The target was a polymerase nucleotidyl transferase domain-containing protein, or possibly one domain of it: MLNKQKIFQILLSNNENLKEFGIKKIGLFGSFTRNEQTTNSDIDFLIEFLPGRKTFDNYMDLYFYLKTLFNKEIDLKTVKSLPLNRNFTKTVLNEVEYATL

The starting design was a minibinder of 81 residues: MSETEKKIVEVLRELWAMPEDQPVEQTKKDLLKTLKRVVPDEKERKEVIREMLDKYGRFLQNAMEANDFIEIKAFLKRLAA

The site comprised a target helix bearing Phe56, Asp57, Tyr59, Met60 and Tyr63, the preceding loop with Lys54 and Thr55, and a strand containing Asp75 and Leu76. The binder's first helix lay against target Phe56, while its third met both the target helix and the strand. All structures and outcomes here were computed, not measured. Each candidate was made from the template, the best design so far, and compared with it.

The first candidate changed arginine 13 to lysine in the binder's first helix, where the arginine rested on target Phe56 and formed a salt bridge with target Asp57. Under this mutation, predicted affinity went down. Lysine kept both interactions, although binder Val9 lost contact with target Met60. Positive charge alone was apparently insufficient, perhaps because arginine's flat guanidinium group pairs better with a carboxylate.

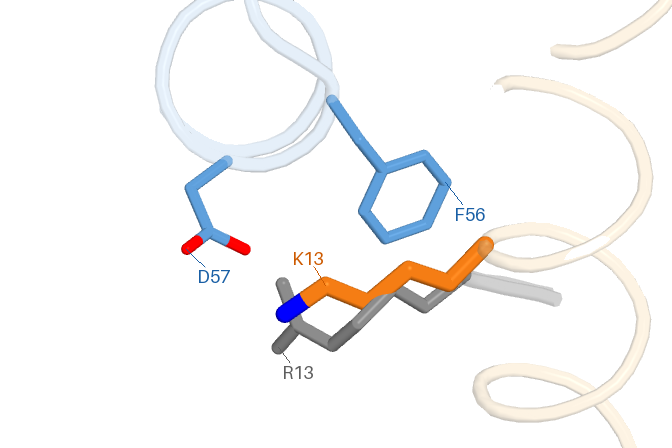
Arginine 13 to lysine beside target Phe56 and Asp57, with the old side chain gray, the new one orange and target residues blue. Throughout, dashed lines are the polar contacts of just the one model drawn; the text follows the consensus of the predictions, so the two can differ.

In the third helix, asparagine 62 was changed to arginine. The asparagine touched target Asp75 and hydrogen-bonded to the backbone of target Ile74 and Leu76, while its own backbone bonded to target Tyr59. The mutation was predicted to be highly detrimental to binding. The candidate could not be placed reliably on the target. A long, charged side chain probably could not replace a short amide fitted against the strand.

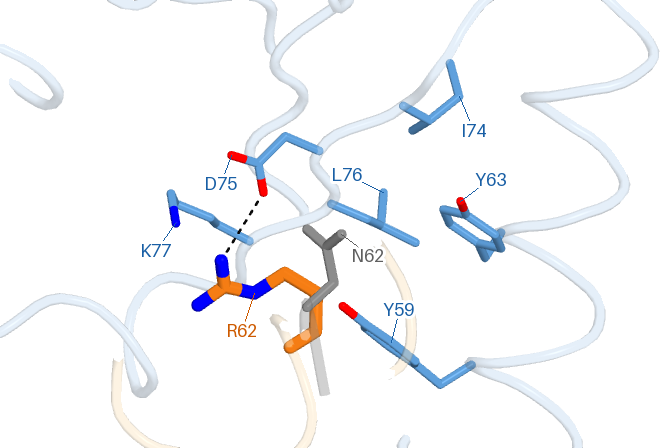
Asparagine 62 to arginine, with target Tyr59, Tyr63 and Ile74 through Lys77.

Tyrosine 56 to isoleucine, also in the third helix, replaced a ring that lay against target Phe64. The computed verdict was strongly unfavorable. Isoleucine found no stable contact, and the binder shifted, separating its Phe59 from target Phe56 and its Arg58 from target Asp42. The larger ring may have helped to seat this helix.

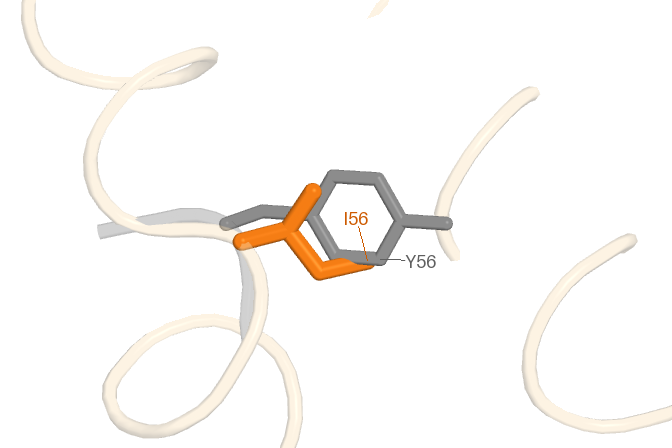
Tyrosine 56 to isoleucine, with the old binder overlaid on the new pose and no target residue near enough to draw.

Arginine 13 to tyrosine put a neutral ring in place of the side chain that contacted target Phe56 and Asp57. It left the binder's modelled hold looser than the template's. Tyrosine still leaned on the phenylalanine but could form no salt bridge with the aspartate, a likely source of the penalty.

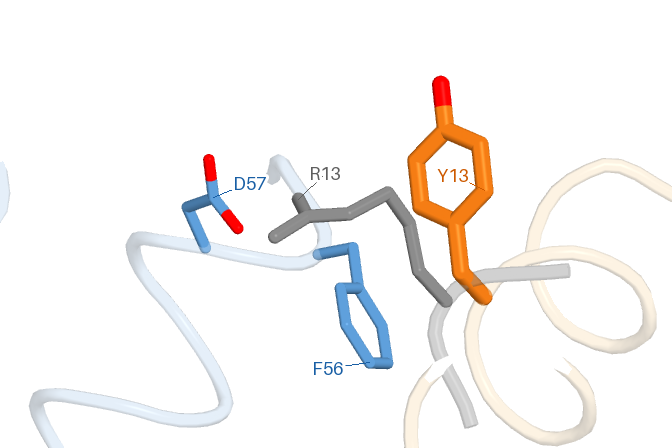
Arginine 13 to tyrosine, with target Phe56 and Asp57.

Glutamate 65 to aspartate shortened a binder loop residue that had no consistent contact with the target. Predicted affinity went up, and this candidate became the template. The aspartate only grazed target Lys80, but the binder settled differently. Its Glu20 gained a salt bridge with target Lys54 and its Asn62 made new contacts with target Tyr59, while its Tyr56 left target Phe64. The benefit probably came from this repositioning more than from the aspartate's own contact.

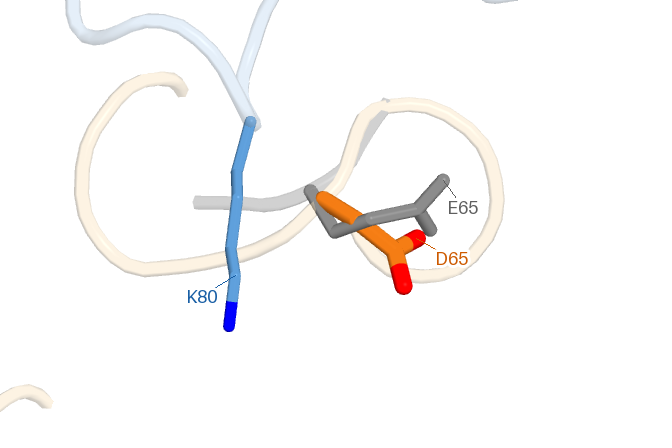
Glutamate 65 to aspartate near target Lys80, with the old binder overlaid on the new pose.

Alanine 63 to phenylalanine enlarged a third-helix residue that had merely brushed target Lys54. Relative to the new template, it was expected to harm binding. The ring reached target Tyr59, but the binder moved and its Glu20 lost salt bridges to target Lys54 and Lys80. The added packing seemingly did not repay those losses.

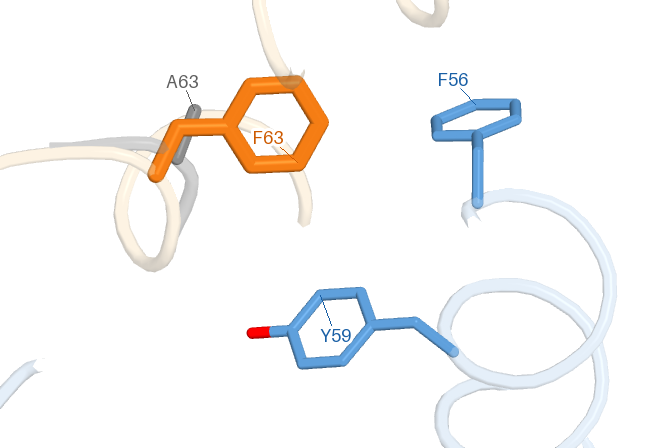
Alanine 63 to phenylalanine near target Phe56 and Tyr59, with the old binder overlaid on the new pose.

Phenylalanine 59 to methionine altered the third-helix residue nestled against target Phe56, Tyr59 and Met60. The prediction judged it detrimental. Methionine retained target Phe56 and Met60 but lost the tyrosine, suggesting that a flexible chain covered this surface less well than a flat ring.

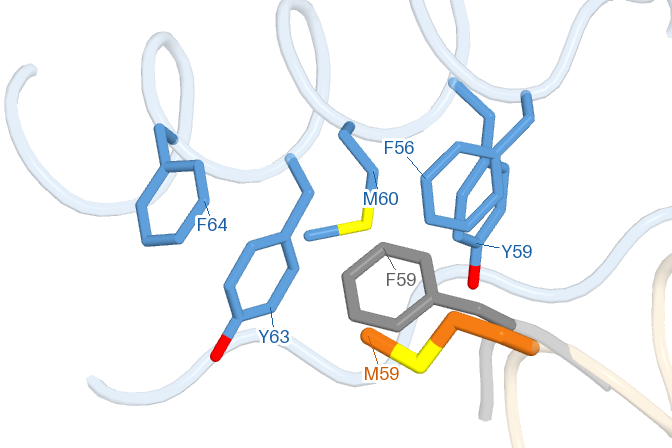
Phenylalanine 59 to methionine, with target Phe56, Tyr59, Met60, Tyr63 and Phe64.

Aspartate 65 to tryptophan replaced the loop residue that lightly touched target Lys80. The predicted hold became much looser. Tryptophan hydrogen-bonded to the backbone of target Ser81 and lay against target Leu82, Pro83 and Phe88, yet the pose changed and binder Glu20 again lost both salt bridges. A bulky residue appeared to have won local contacts at the expense of the wider interface.

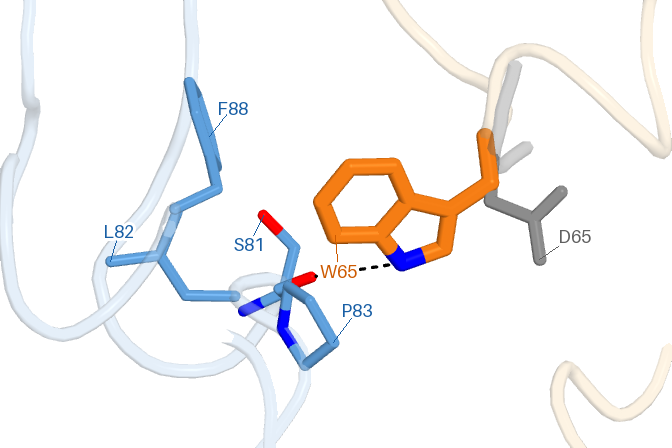
Aspartate 65 to tryptophan near target Ser81, Leu82, Pro83 and Phe88, with the old binder overlaid on the new pose.

In the first helix, tryptophan 16 was changed to tyrosine. The tryptophan spanned target Lys54, Thr55, Phe56 and Tyr59. Under this mutation, computed affinity fell. Tyrosine reached the same residues, so the contacts did not explain the result, although its smaller ring may have buried less surface.

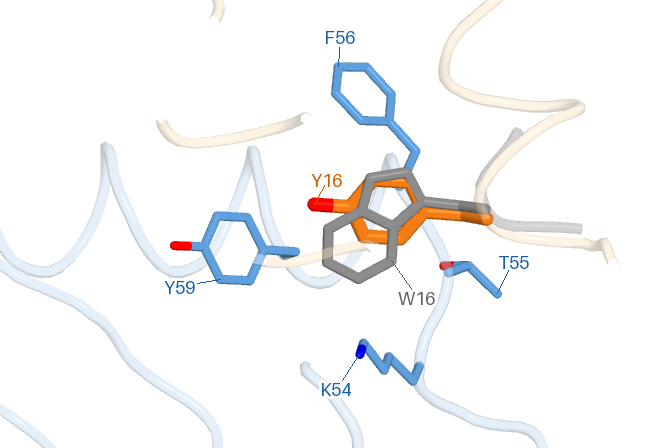
Tryptophan 16 to tyrosine, with target Lys54, Thr55, Phe56 and Tyr59.

Arginine 13 to histidine changed the residue that lay across target Phe56 and paired with target Asp57. This was predicted to impair binding. Histidine stayed against the phenylalanine but offered the aspartate a hydrogen bond in place of a salt bridge. Being shorter and mostly uncharged, it was probably a poorer partner for the acid.

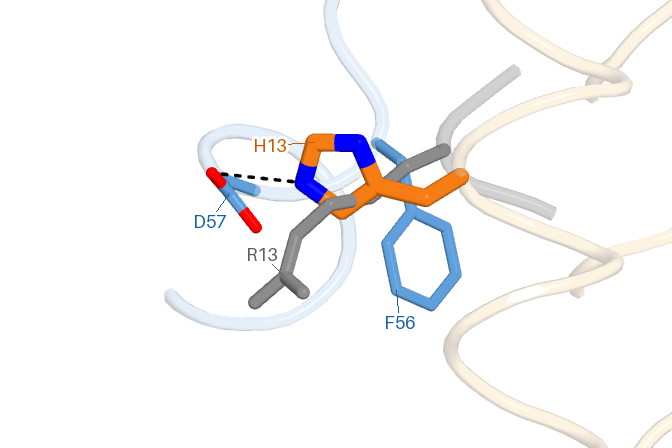
Arginine 13 to histidine, with target Phe56 and Asp57.

Glutamate 20 to aspartate shortened the binder loop residue that bridged target Lys54 and Lys80. The computed effect was inconsequential, and the template kept its glutamate. Aspartate preserved both salt bridges and also rested against target Lys80, suggesting that charge mattered more here than length.

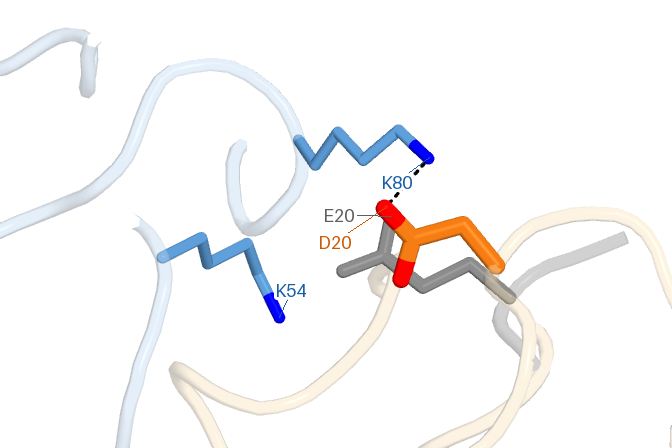
Glutamate 20 to aspartate, with target Lys54 and Lys80.

Leucine 12 to histidine replaced a first-helix residue in contact with target Phe56. It loosened the binder's predicted grip. Histidine touched the same ring, but a polar side chain may have been costlier to bury in this hydrophobic cluster.

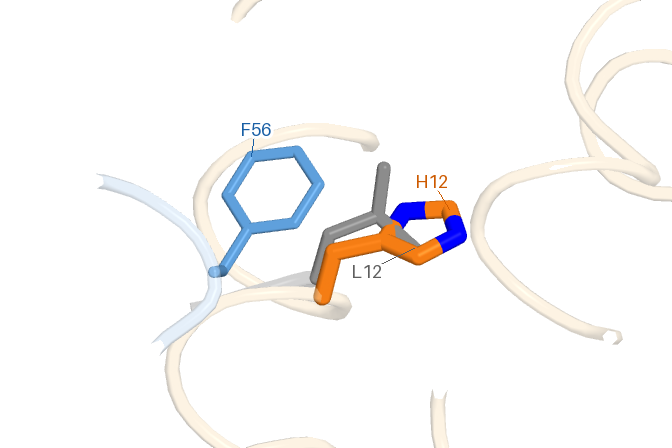
Leucine 12 to histidine, with target Phe56.

Phenylalanine 59 to tryptophan enlarged the binder ring that met target Phe56, Tyr59 and Met60. Modelled affinity declined. Tryptophan extended to target Tyr63 and Phe64 but gave up target Met60. Reaching farther did not ensure a better fit, and the indole was perhaps too large to sit as the phenyl ring had.

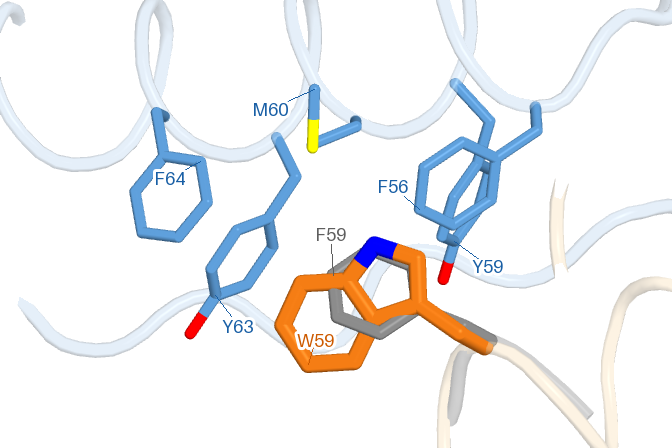
Phenylalanine 59 to tryptophan, with target Phe56, Tyr59, Met60, Tyr63 and Phe64.

Arginine 13 to threonine placed a short, branched residue where arginine engaged target Phe56 and Asp57. It was expected to be severely detrimental to binding. Threonine scarcely reached the phenylalanine and lost the aspartate altogether. The milder substitutions here had all kept their packing, so the position apparently needed both reach and a well-shaped positive group.

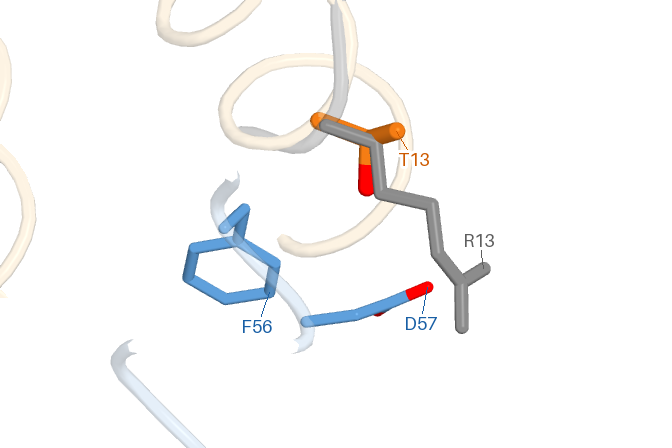
Arginine 13 to threonine, with target Phe56 and Asp57.

Phenylalanine 59 to histidine substituted a smaller, polar ring for the one against target Phe56, Tyr59 and Met60. The computed verdict was beneficial, and this candidate, still carrying Asp65, became the template. Histidine lay against target Tyr59, Met60 and Tyr63, while binder Tyr56 now contacted target Phe56 and Met60. Binder Asn62 exchanged a hydrogen bond to target Tyr59 for one to target Asp75. The compact ring may have preserved flat packing while making room for the binder's tyrosine.

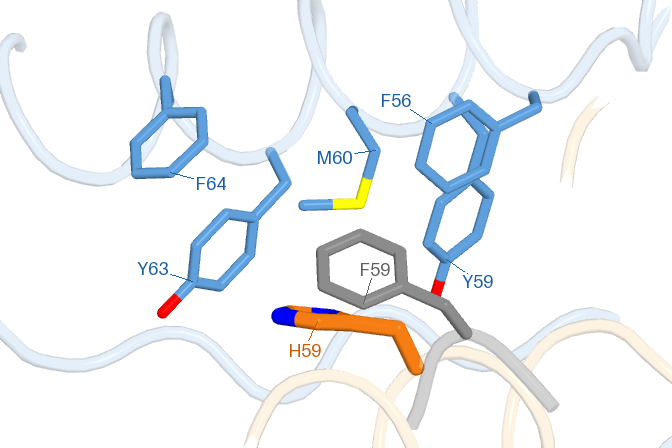
Phenylalanine 59 to histidine, with target Phe56, Tyr59, Met60, Tyr63 and Phe64.

Asparagine 62 to glutamine lengthened an amide that hydrogen-bonded to target Asp75 and Lys77, on a residue whose backbone bonded to target Thr78 and Ser81. The mutation left the modelled hold far looser. Glutamine made other hydrogen bonds but lost those to target Asp75 and Lys77, and binder Ala63 and Ala66 also lost contacts. One extra methylene was probably enough to disturb a closely spaced network.

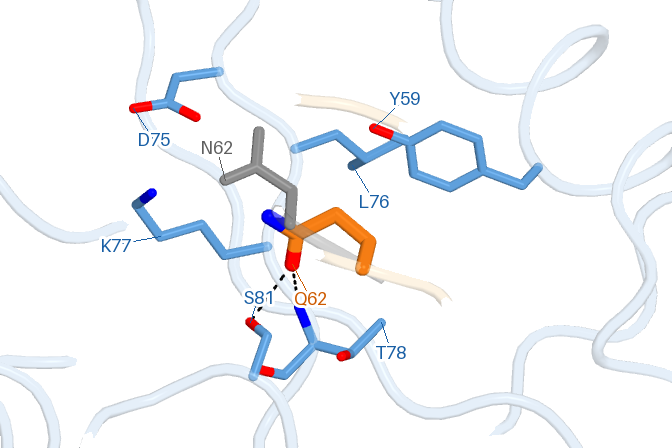
Asparagine 62 to glutamine, with target Tyr59, Asp75 through Thr78, and Ser81.

Glutamate 20 to phenylalanine exchanged the loop acid paired with target Lys54 and Lys80 for an aromatic ring. Predicted affinity dropped sharply. The ring touched target Lys80, but both salt bridges disappeared, and binder Asn62 lost contacts along the target strand. Together with the tolerated aspartate, this pointed to a need for negative charge.

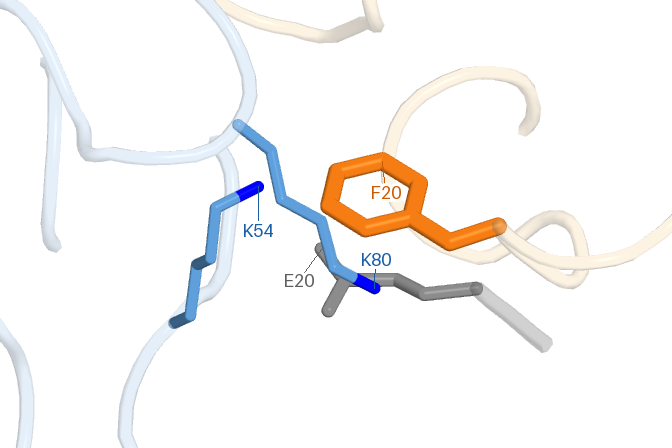
Glutamate 20 to phenylalanine, with target Lys54 and Lys80.

The best design overall carried glutamate 65 to aspartate and phenylalanine 59 to histidine. It was predicted to be far better than the starting design, and its interface was modelled with confidence.

Its sequence was: MSETEKKIVEVLRELWAMPEDQPVEQTKKDLLKTLKRVVPDEKERKEVIREMLDKYGRHLQNAMDANDFIEIKAFLKRLAA

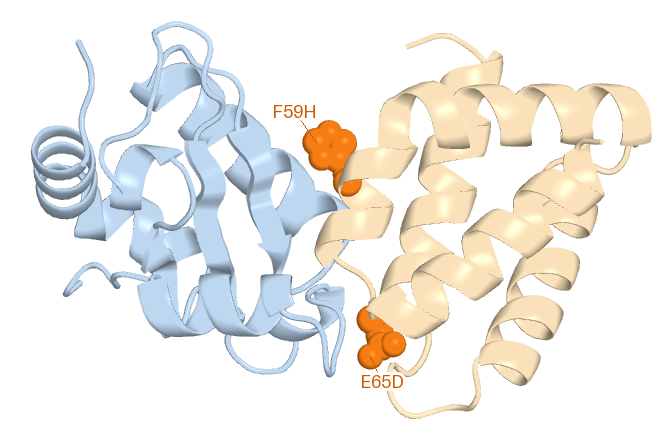
The final complex, with the target pale blue, the binder pale orange and the side chains that differ from the start as orange spheres.

Against this target, the predictions favored a first helix that surrounded target Phe56 with hydrophobic Val9, Leu12 and Trp16, and that supplied Arg13 to touch the same ring and pair with target Asp57. They favored an acid of either length at binder position 20, between target Lys54 and Lys80. In the binder's third helix, they preferred tyrosine at 56, a compact histidine ring at 59 against the target helix, and the short amide of Asn62 against the target strand. In the following loop, aspartate did best at 65, apparently by influencing the pose.

The predictions disfavored every replacement tried for binder Arg13, as well as histidine at binder position 12, a smaller ring at 16, isoleucine at 56, a flexible or larger residue at 59, and longer side chains at 62. They also disfavored losing the salt bridges to the two target lysines, whether by removing the acid at binder position 20 or by adding bulky aromatics at 63 or 65 that gained contacts of their own while moving the binder.